The target is a histidine phosphatase family protein from Bacillaceae.

Target sequence: MEITLIRHGKSTLKQNQRITCWEFKNWIQKYNEHGVINETSFPHQTLEKITNANVVITSDLKRAIDSATLLNSHIKIIPDPLFREAELPVPARNLRIKLPPNMWSIIMRCLWYRGYSNECEPYSSTKERATRATEILIKNAKQHQSVVLVGHGIMNLMIAKELQRLGWKGNKRSGTKHWRSTTYSL

Starting binder: MDRFSRELRLILRFLRFFYRQMLRFYIDFGGDDSDYFRERFRNFNPDDFRYYFRYLFRYFYEVFPI

Structure prediction before any mutation:
């Protein structure tokens, strides 16, 4: 039985403008509406795993769905909100500081990891969701032998940690680069 | 205390907080190298701190975007 975790491709939304933290909330909404850059070359292992998969699951976010379609335009994909990326909190006040979106992402991830959850799913609830997501992936792997998830960086890391806790063998850390695949087997 | 000294202390507190959170996350989800970073954090050295902060920041710049 194999479960392969793939991180979606690079977004078409530019990430170089400096914005406030409340503008970052709006930027995330735009990010969710954007697909991924239409690349023509992908890692060989990633293409092999998705071509040979019996089940392909994605999150229901556009960037994940579009990524799975780019990797194999002929395969049926099963989108599911269970596999969405970990959310980012929004500060209660709009600070005057402007930063690039990736800088806000780092700041908000650190606050979220420490337990800050204003207007977002807390870290503890995200861990529980990752456990449920892992259970669904294992169920599909038992029924279909080979499962691919096209998902997101943080959620894939949390799923990979849960798989290893349950005795699945693979890389101690799931690959975090766009298009990178990491396979766990039992 | 002048404004420059206050601002510098706030910046250092901010950097220390984020270094600590990034390191904890890296250790929780990292590979075999995580013990090396944990040891370096405990035995603080300014030159090592700049190196490991840049390394963790680059790692998280790729990982933490959604």

Every structure and outcome here is a prediction, and real binding may differ.

Problem: The binder's Arg24 grazes target Tyr113, and its Glu62 backbone hydrogen-bonds to target Arg7. Does R24K/E62Q strengthen or weaken the complex?

Solution: It is predicted to weaken it, and the variant finds no reliable binding position. The contacts don't explain why such mild changes matter. The starting design remains the parent.

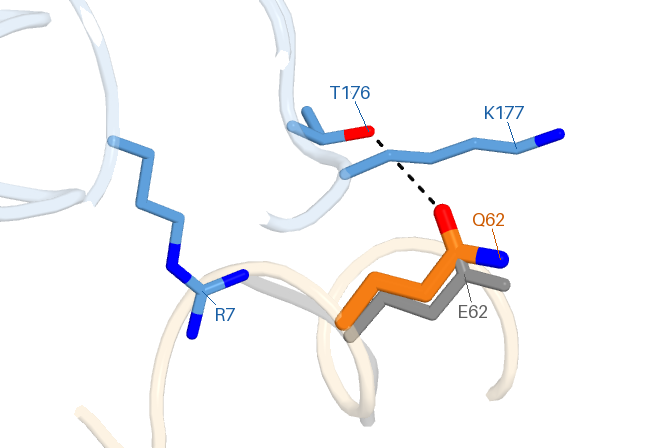
E62Q near target Arg7, Thr176 and Lys177, with the old side chain gray, the new one orange and target residues blue. In every panel, a dashed line is a polar contact in that particular model; the discussion ignores those that don't recur across predictions.

Problem: Binder Phe17 rests against target Leu111 and Arg114, and Phe64 against Ile106, Arg109 and Ile154. Does F17L/F64Q affect binding?

Solution: It seems to: predicted binding weakens sharply, with no dependable pose. Losing aromatic surface may be responsible, but the changes can't be judged separately. The parent stays.

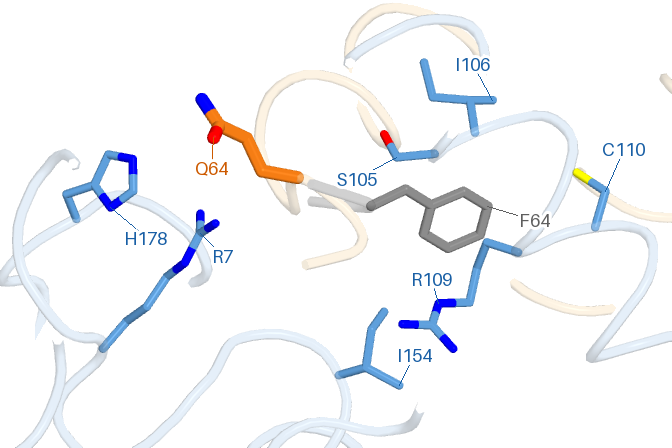
F64Q with target Ile106, Arg109 and Ile154.

Problem: Binder Phe29 lies against target Leu157, Met158 and Lys161. The terminal Ile66 touches Ile28, Tyr31, Glu85 and Leu88, and its backbone bonds to Tyr31. Does binding survive F29Y/I66F intact?

Solution: Yes, and it is predicted to improve, making this the new parent. Tyr29 keeps the packing and adds a hydrogen bond to target Tyr123. Phe66 reaches Phe24, Trp27 and Ser105, and its backbone now bonds to Arg7 and His8, while binder Pro65 loses its Arg7 bond. The added hydroxyl, a better-filled aromatic pocket, or both could explain the gain.

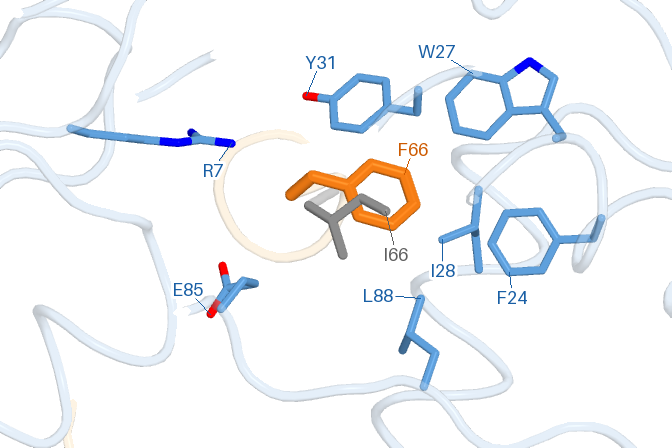
I66F among target Phe24, Trp27, Ile28 and Tyr31.

Problem: Binder Gln21 sits against target Cys110 and Arg114. Asp28 hydrogen-bonds to Tyr113 and, through its backbone, to Lys161. What is Q21H/D28E likely to do to binding?

Solution: Likely diminish it, so the parent stays. His21 keeps the same neighbors, while Glu28 bonds to Tyr113 and Tyr123 and forms a salt bridge with Lys161. Elsewhere, binder Tyr61 loses target Ile106 and Pro65 loses Asn102. Perhaps the larger side chains shift the fit, offsetting the added polar contacts.

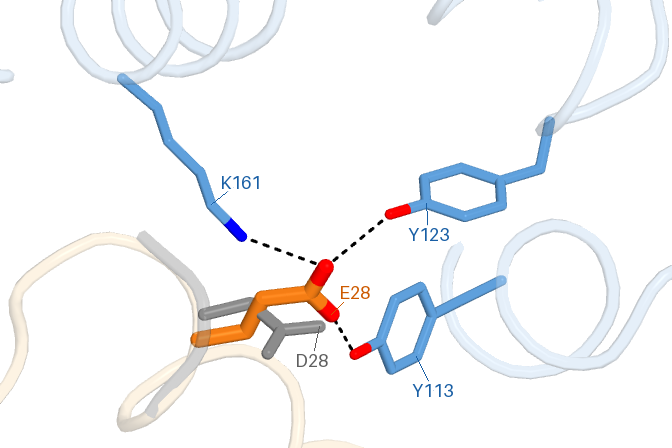
D28E beside target Tyr113, Tyr123 and Lys161.

Problem: Binder Tyr29 bonds to target Tyr123 and lies along Leu157, Met158 and Lys161, and the Glu62 backbone bonds to Arg7. Can Y29F/E62L be regarded as beneficial?

Solution: No, it is predicted to be highly detrimental, with no settled pose, and is dropped. The starting design docks with Phe29, so suspicion leans toward putting a greasy leucine in a polar spot, though neither change is isolated.

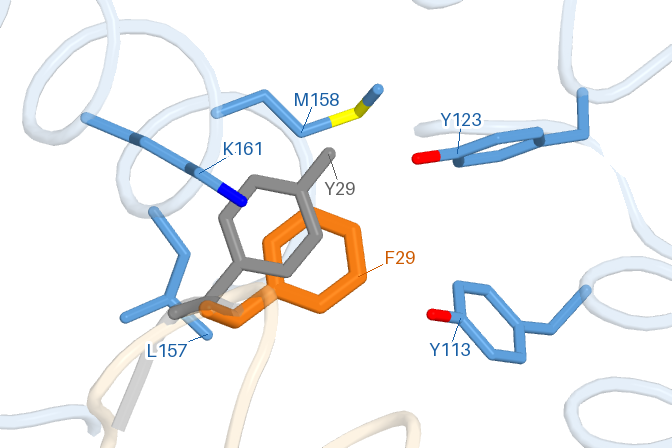
Y29F with target Tyr123, Leu157, Met158 and Lys161.

Problem: Binder Phe64 contacts target Ile106, Arg109 and Ile154. Does F64D strengthen or weaken the complex?

Solution: It does neither in the model, and the parent stays. Asp64 hydrogen-bonds to Ser105 and pairs with Arg109, which binder Phe60 now also touches. These contacts plausibly compensate for the ring. Since this position tolerates polarity, F17L becomes the likelier cause of the F17L/F64Q loss.

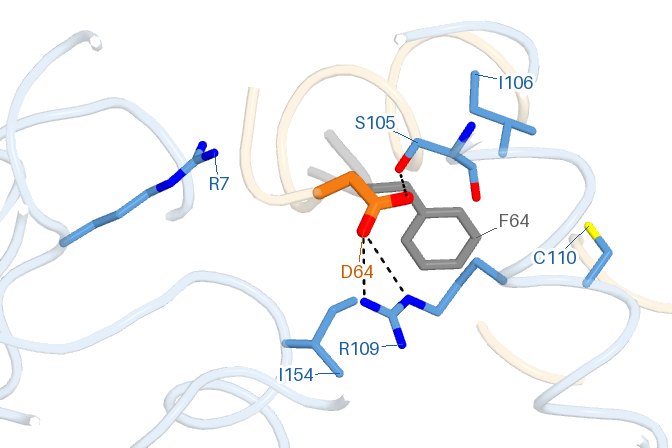
F64D near target Ser105, Ile106 and Arg109.

Problem: Binder Tyr55 hydrogen-bonds to target Arg173. Does Y55D affect binding?

Solution: It seems to: predicted binding falls steeply, no convincing pose emerges, and the change is dropped. Aspartate can pair with arginine, but it may be too short here, or the ring may support the binder's own fold.

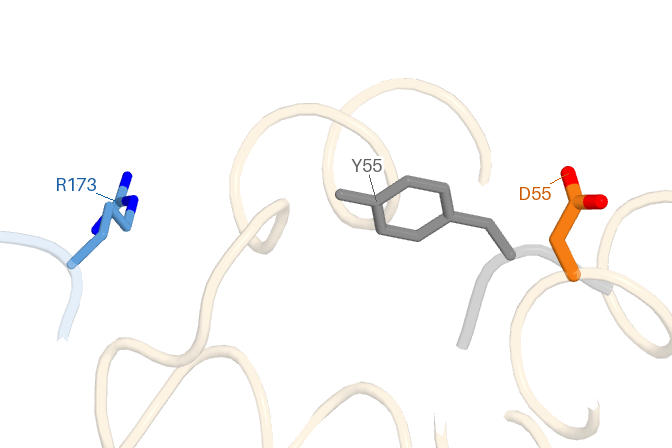
Y55D and target Arg173.

Problem: Binder Phe64 nestles against target Ile106, Arg109 and Ile154, and Pro65 touches Asn102. Does binding survive F64T/P65S intact?

Solution: Yes, and the model expects it to improve, so this becomes the parent. Thr64 touches Arg109, and the backbones of Thr64 and Ser65 bond to Ser105 and Arg7, respectively. Binder Phe60 gains contact with Arg109 and Cys110, although Phe66 loses His8 and Leu88. Together, a smaller side chain and the removal of a rigid proline may let the tail settle better.

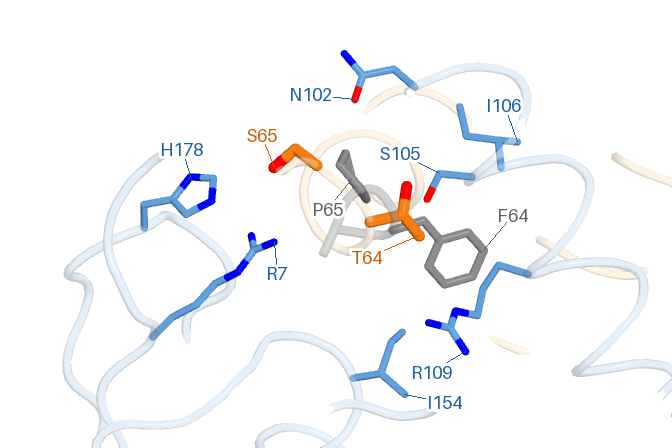
F64T/P65S among target Arg7, Asn102, Ser105 and Arg109.

Problem: Binder Pro46, in the third helix, has no lasting contact with the target. What is P46D likely to do to binding?

Solution: Likely nothing, and the parent stays. Asp46 is also clear of the interface, which probably explains the result. Target Arg173 swaps contact with binder Tyr59 for a salt bridge with Asp33.

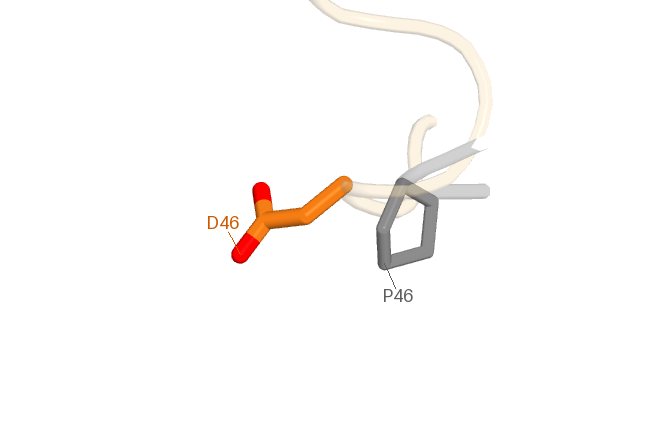
P46D, with no target residue close enough to draw.

Problem: Binder Phe25 presses against target Tyr113, Ile154 and Leu157, and the Ser65 backbone bonds to Arg7. Can F25K/S65T be regarded as beneficial?

Solution: No, it is strongly detrimental in the model, which cannot place the variant reliably. A charged lysine seems ill suited to that hydrophobic patch, though branched Thr65 could also disturb the tail. The parent stays.

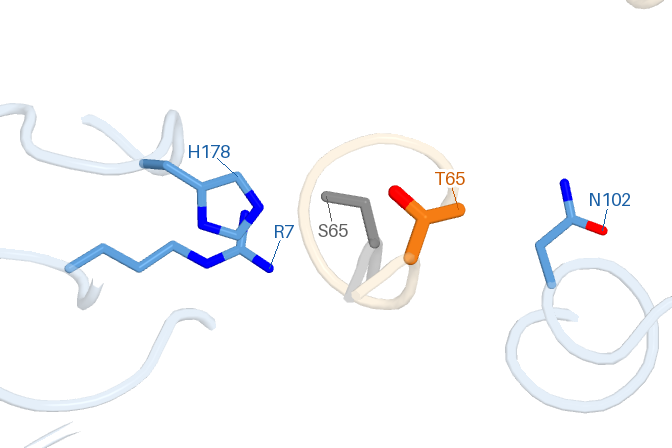
S65T near target Arg7, Asn102 and His178.

Problem: Binder Phe25 covers target Tyr113, Ile154 and Leu157. One turn along, Tyr29 meets Leu157, Met158 and Lys161 and bonds to Tyr123. Does F25Y/Y29K strengthen or weaken the complex?

Solution: It is predicted to weaken it greatly, leaving no trustworthy pose, and is dropped. Tyr25 might bury a hydroxyl, while Lys29 would replace a ring with a positive charge beside target Lys161. Either could be costly.

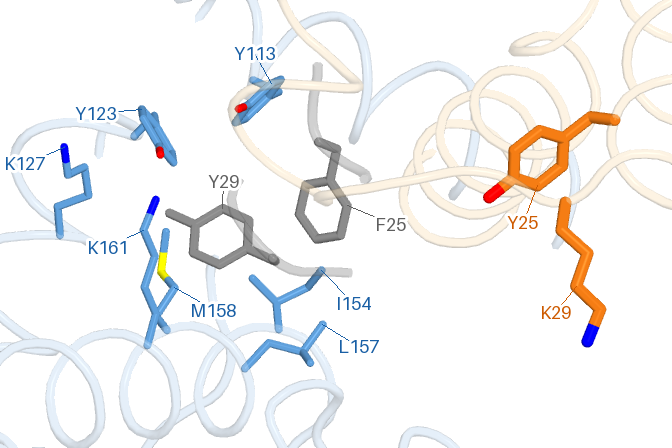
F25Y/Y29K laid onto the parent's pose, near target Tyr113, Ile154, Leu157 and Lys161.

Problem: Binder Asp32, in a loop, touches target Lys172. Glu62 now lies against Thr176 and Lys177, bonding to Thr176 and, by its backbone, to Arg7. Does D32P/E62Q affect binding?

Solution: It doesn't appear to in the prediction, and the parent stays. Both new residues keep the old contacts, although binder Asp28 loses a salt bridge with Lys161. Position 62 apparently needs no charge in this parent, so the R24K/E62Q loss may reflect Lys24 or the different starting point.

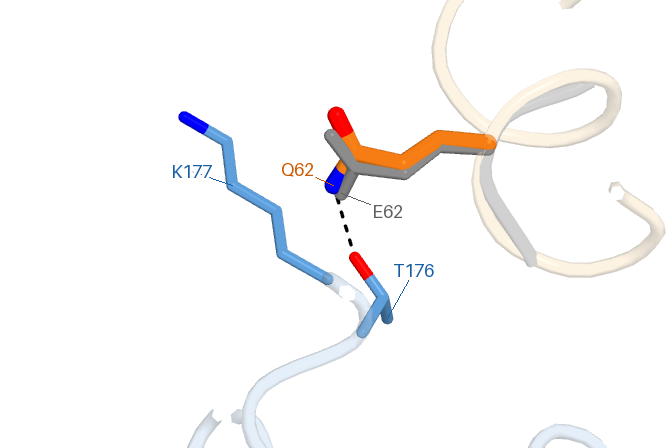
E62Q beside target Thr176 and Lys177.

Problem: Binder Gln21 leans on target Cys110 and Arg114, and the Ser65 backbone bonds to Arg7. Does binding survive Q21M/S65N intact?

Solution: Yes, it is predicted to stay about the same, so the parent stays. Met21 keeps the same neighbors, probably because it resembles glutamine in length and flexibility. Asn65 retains the backbone bond and adds a side-chain bond to Arg7.

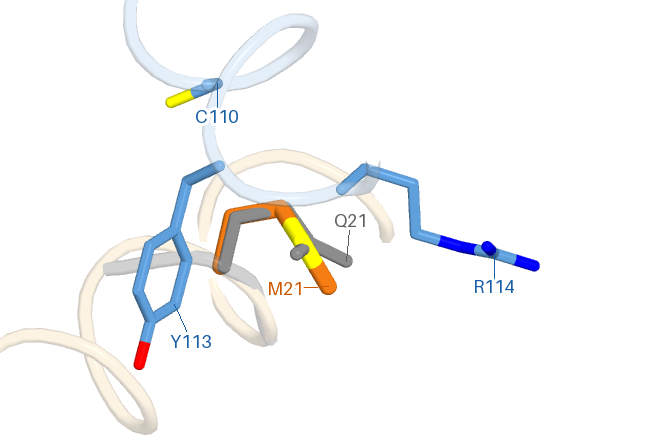
Q21M with target Cys110, Tyr113 and Arg114.

Problem: Binder Phe18 rests on target Ile107 and Cys110. What is F18L likely to do to binding?

Solution: Likely enhance it, and this variant becomes the parent. Leu18 keeps only Cys110. Elsewhere, the binder's Ser65 side chain gains a bond to Arg7, and Tyr59 leaves Arg173. A smaller hydrophobic residue may let the helix seat more comfortably, but the contacts don't clearly explain the gain.

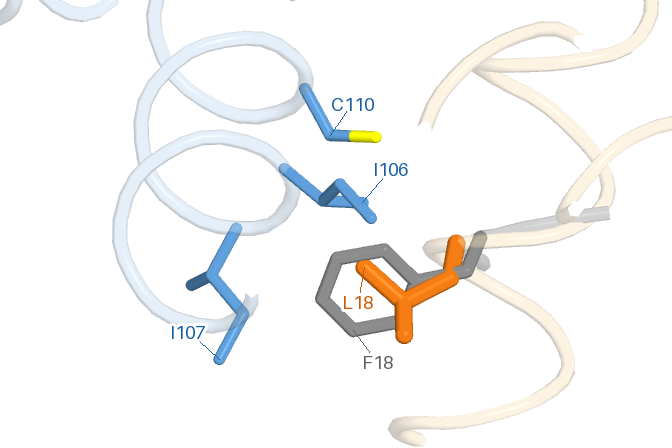
F18L near target Ile106, Ile107 and Cys110.

Problem: Binder Gln21 lies against target Cys110 and Arg114. Can Q21D be regarded as beneficial?

Solution: No, it is predicted to be detrimental and is dropped. Asp21 keeps Cys110 and forms a salt bridge with Arg114, but binder Phe17 loses Cys110 and Leu111. The short, charged side chain seems to cost more in nearby packing than it earns.

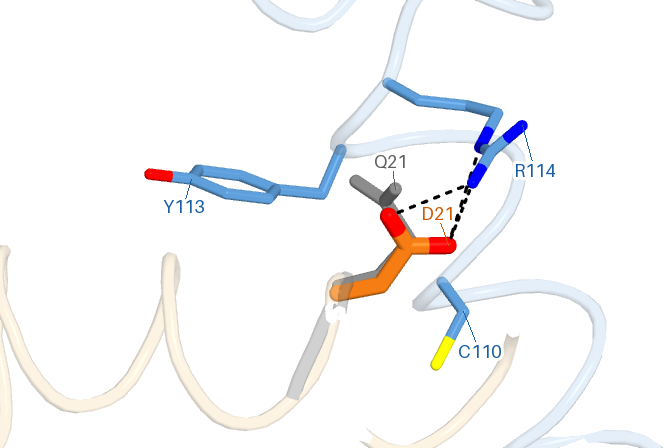
Q21D beside target Cys110 and Arg114.

Problem: Binder Tyr61 hydrogen-bonds to target Asn102 and also touches Met103 and Ile106. Does Y61L strengthen or weaken the complex?

Solution: It does neither in the model, and the parent stays. Leu61 gives up the hydrogen bond and Met103 but still meets Asn102 and Ile106, suggesting that hydrophobic cover is enough here.

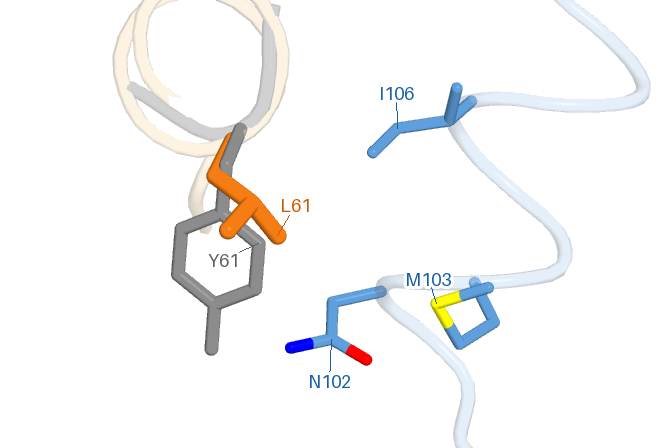
Y61L with target Asn102, Met103 and Ile106.

Problem: Binder Arg24 lies against target Tyr113. Does R24E affect binding?

Solution: It doesn't appear to in the prediction, and the parent stays. Glu24 still touches Tyr113 and adds a backbone hydrogen bond to it. Positive charge seems unnecessary, and the R24K/E62Q loss remains unexplained.

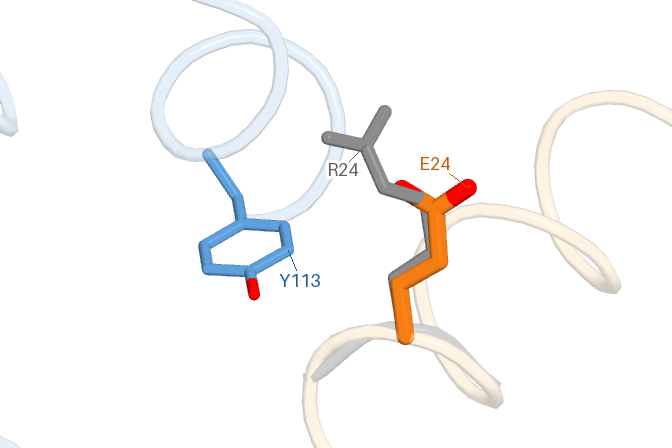
R24E beside target Tyr113.

The best design carries F18L/F29Y/F64T/P65S/I66F. It has a confidently modelled interface and is predicted to bind far better than the start.

Final binder: MDRFSRELRLILRFLRFLYRQMLRFYIDYGGDDSDYFRERFRNFNPDDFRYYFRYLFRYFYEVTSF

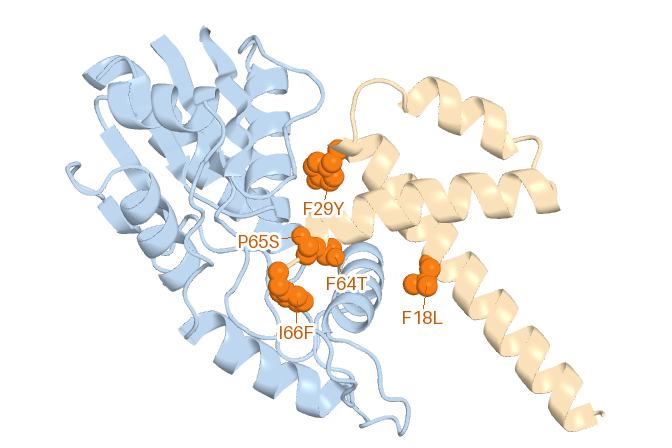
The final complex, with the target pale blue, the binder pale orange and the changed side chains as orange spheres.

The predictions favor a largely hydrophobic face on the binder's first helix: Phe17 against target Leu111 and Arg114, the smaller Leu18 on Cys110, Phe25 over Tyr113, Ile154 and Leu157, and Tyr29 along Leu157 and Met158 with its hydroxyl reaching Tyr123. Position 21 suits a flexible, uncharged side chain, and Asp28 links target Tyr113 and Lys161.

On the third helix, binder Phe57, Phe60 and a ring or leucine at 61 cover target Ile106, and Tyr55 is worth keeping. The tail favors polar residues at 62, 64 and 65, backbone bonds to target Arg7 and Ser105, and Phe66 among target Phe24, Trp27, Ile28 and Tyr31. Binder positions 24, 32 and 46 show some tolerance.

The predictions argue against aspartate at binder positions 21 and 55 and, less certainly because the changes came in pairs, against shrinking Phe17, placing lysine at 25 or 29, or leucine at 62. A new salt bridge is not enough in these models, particularly when it costs nearby hydrophobic packing.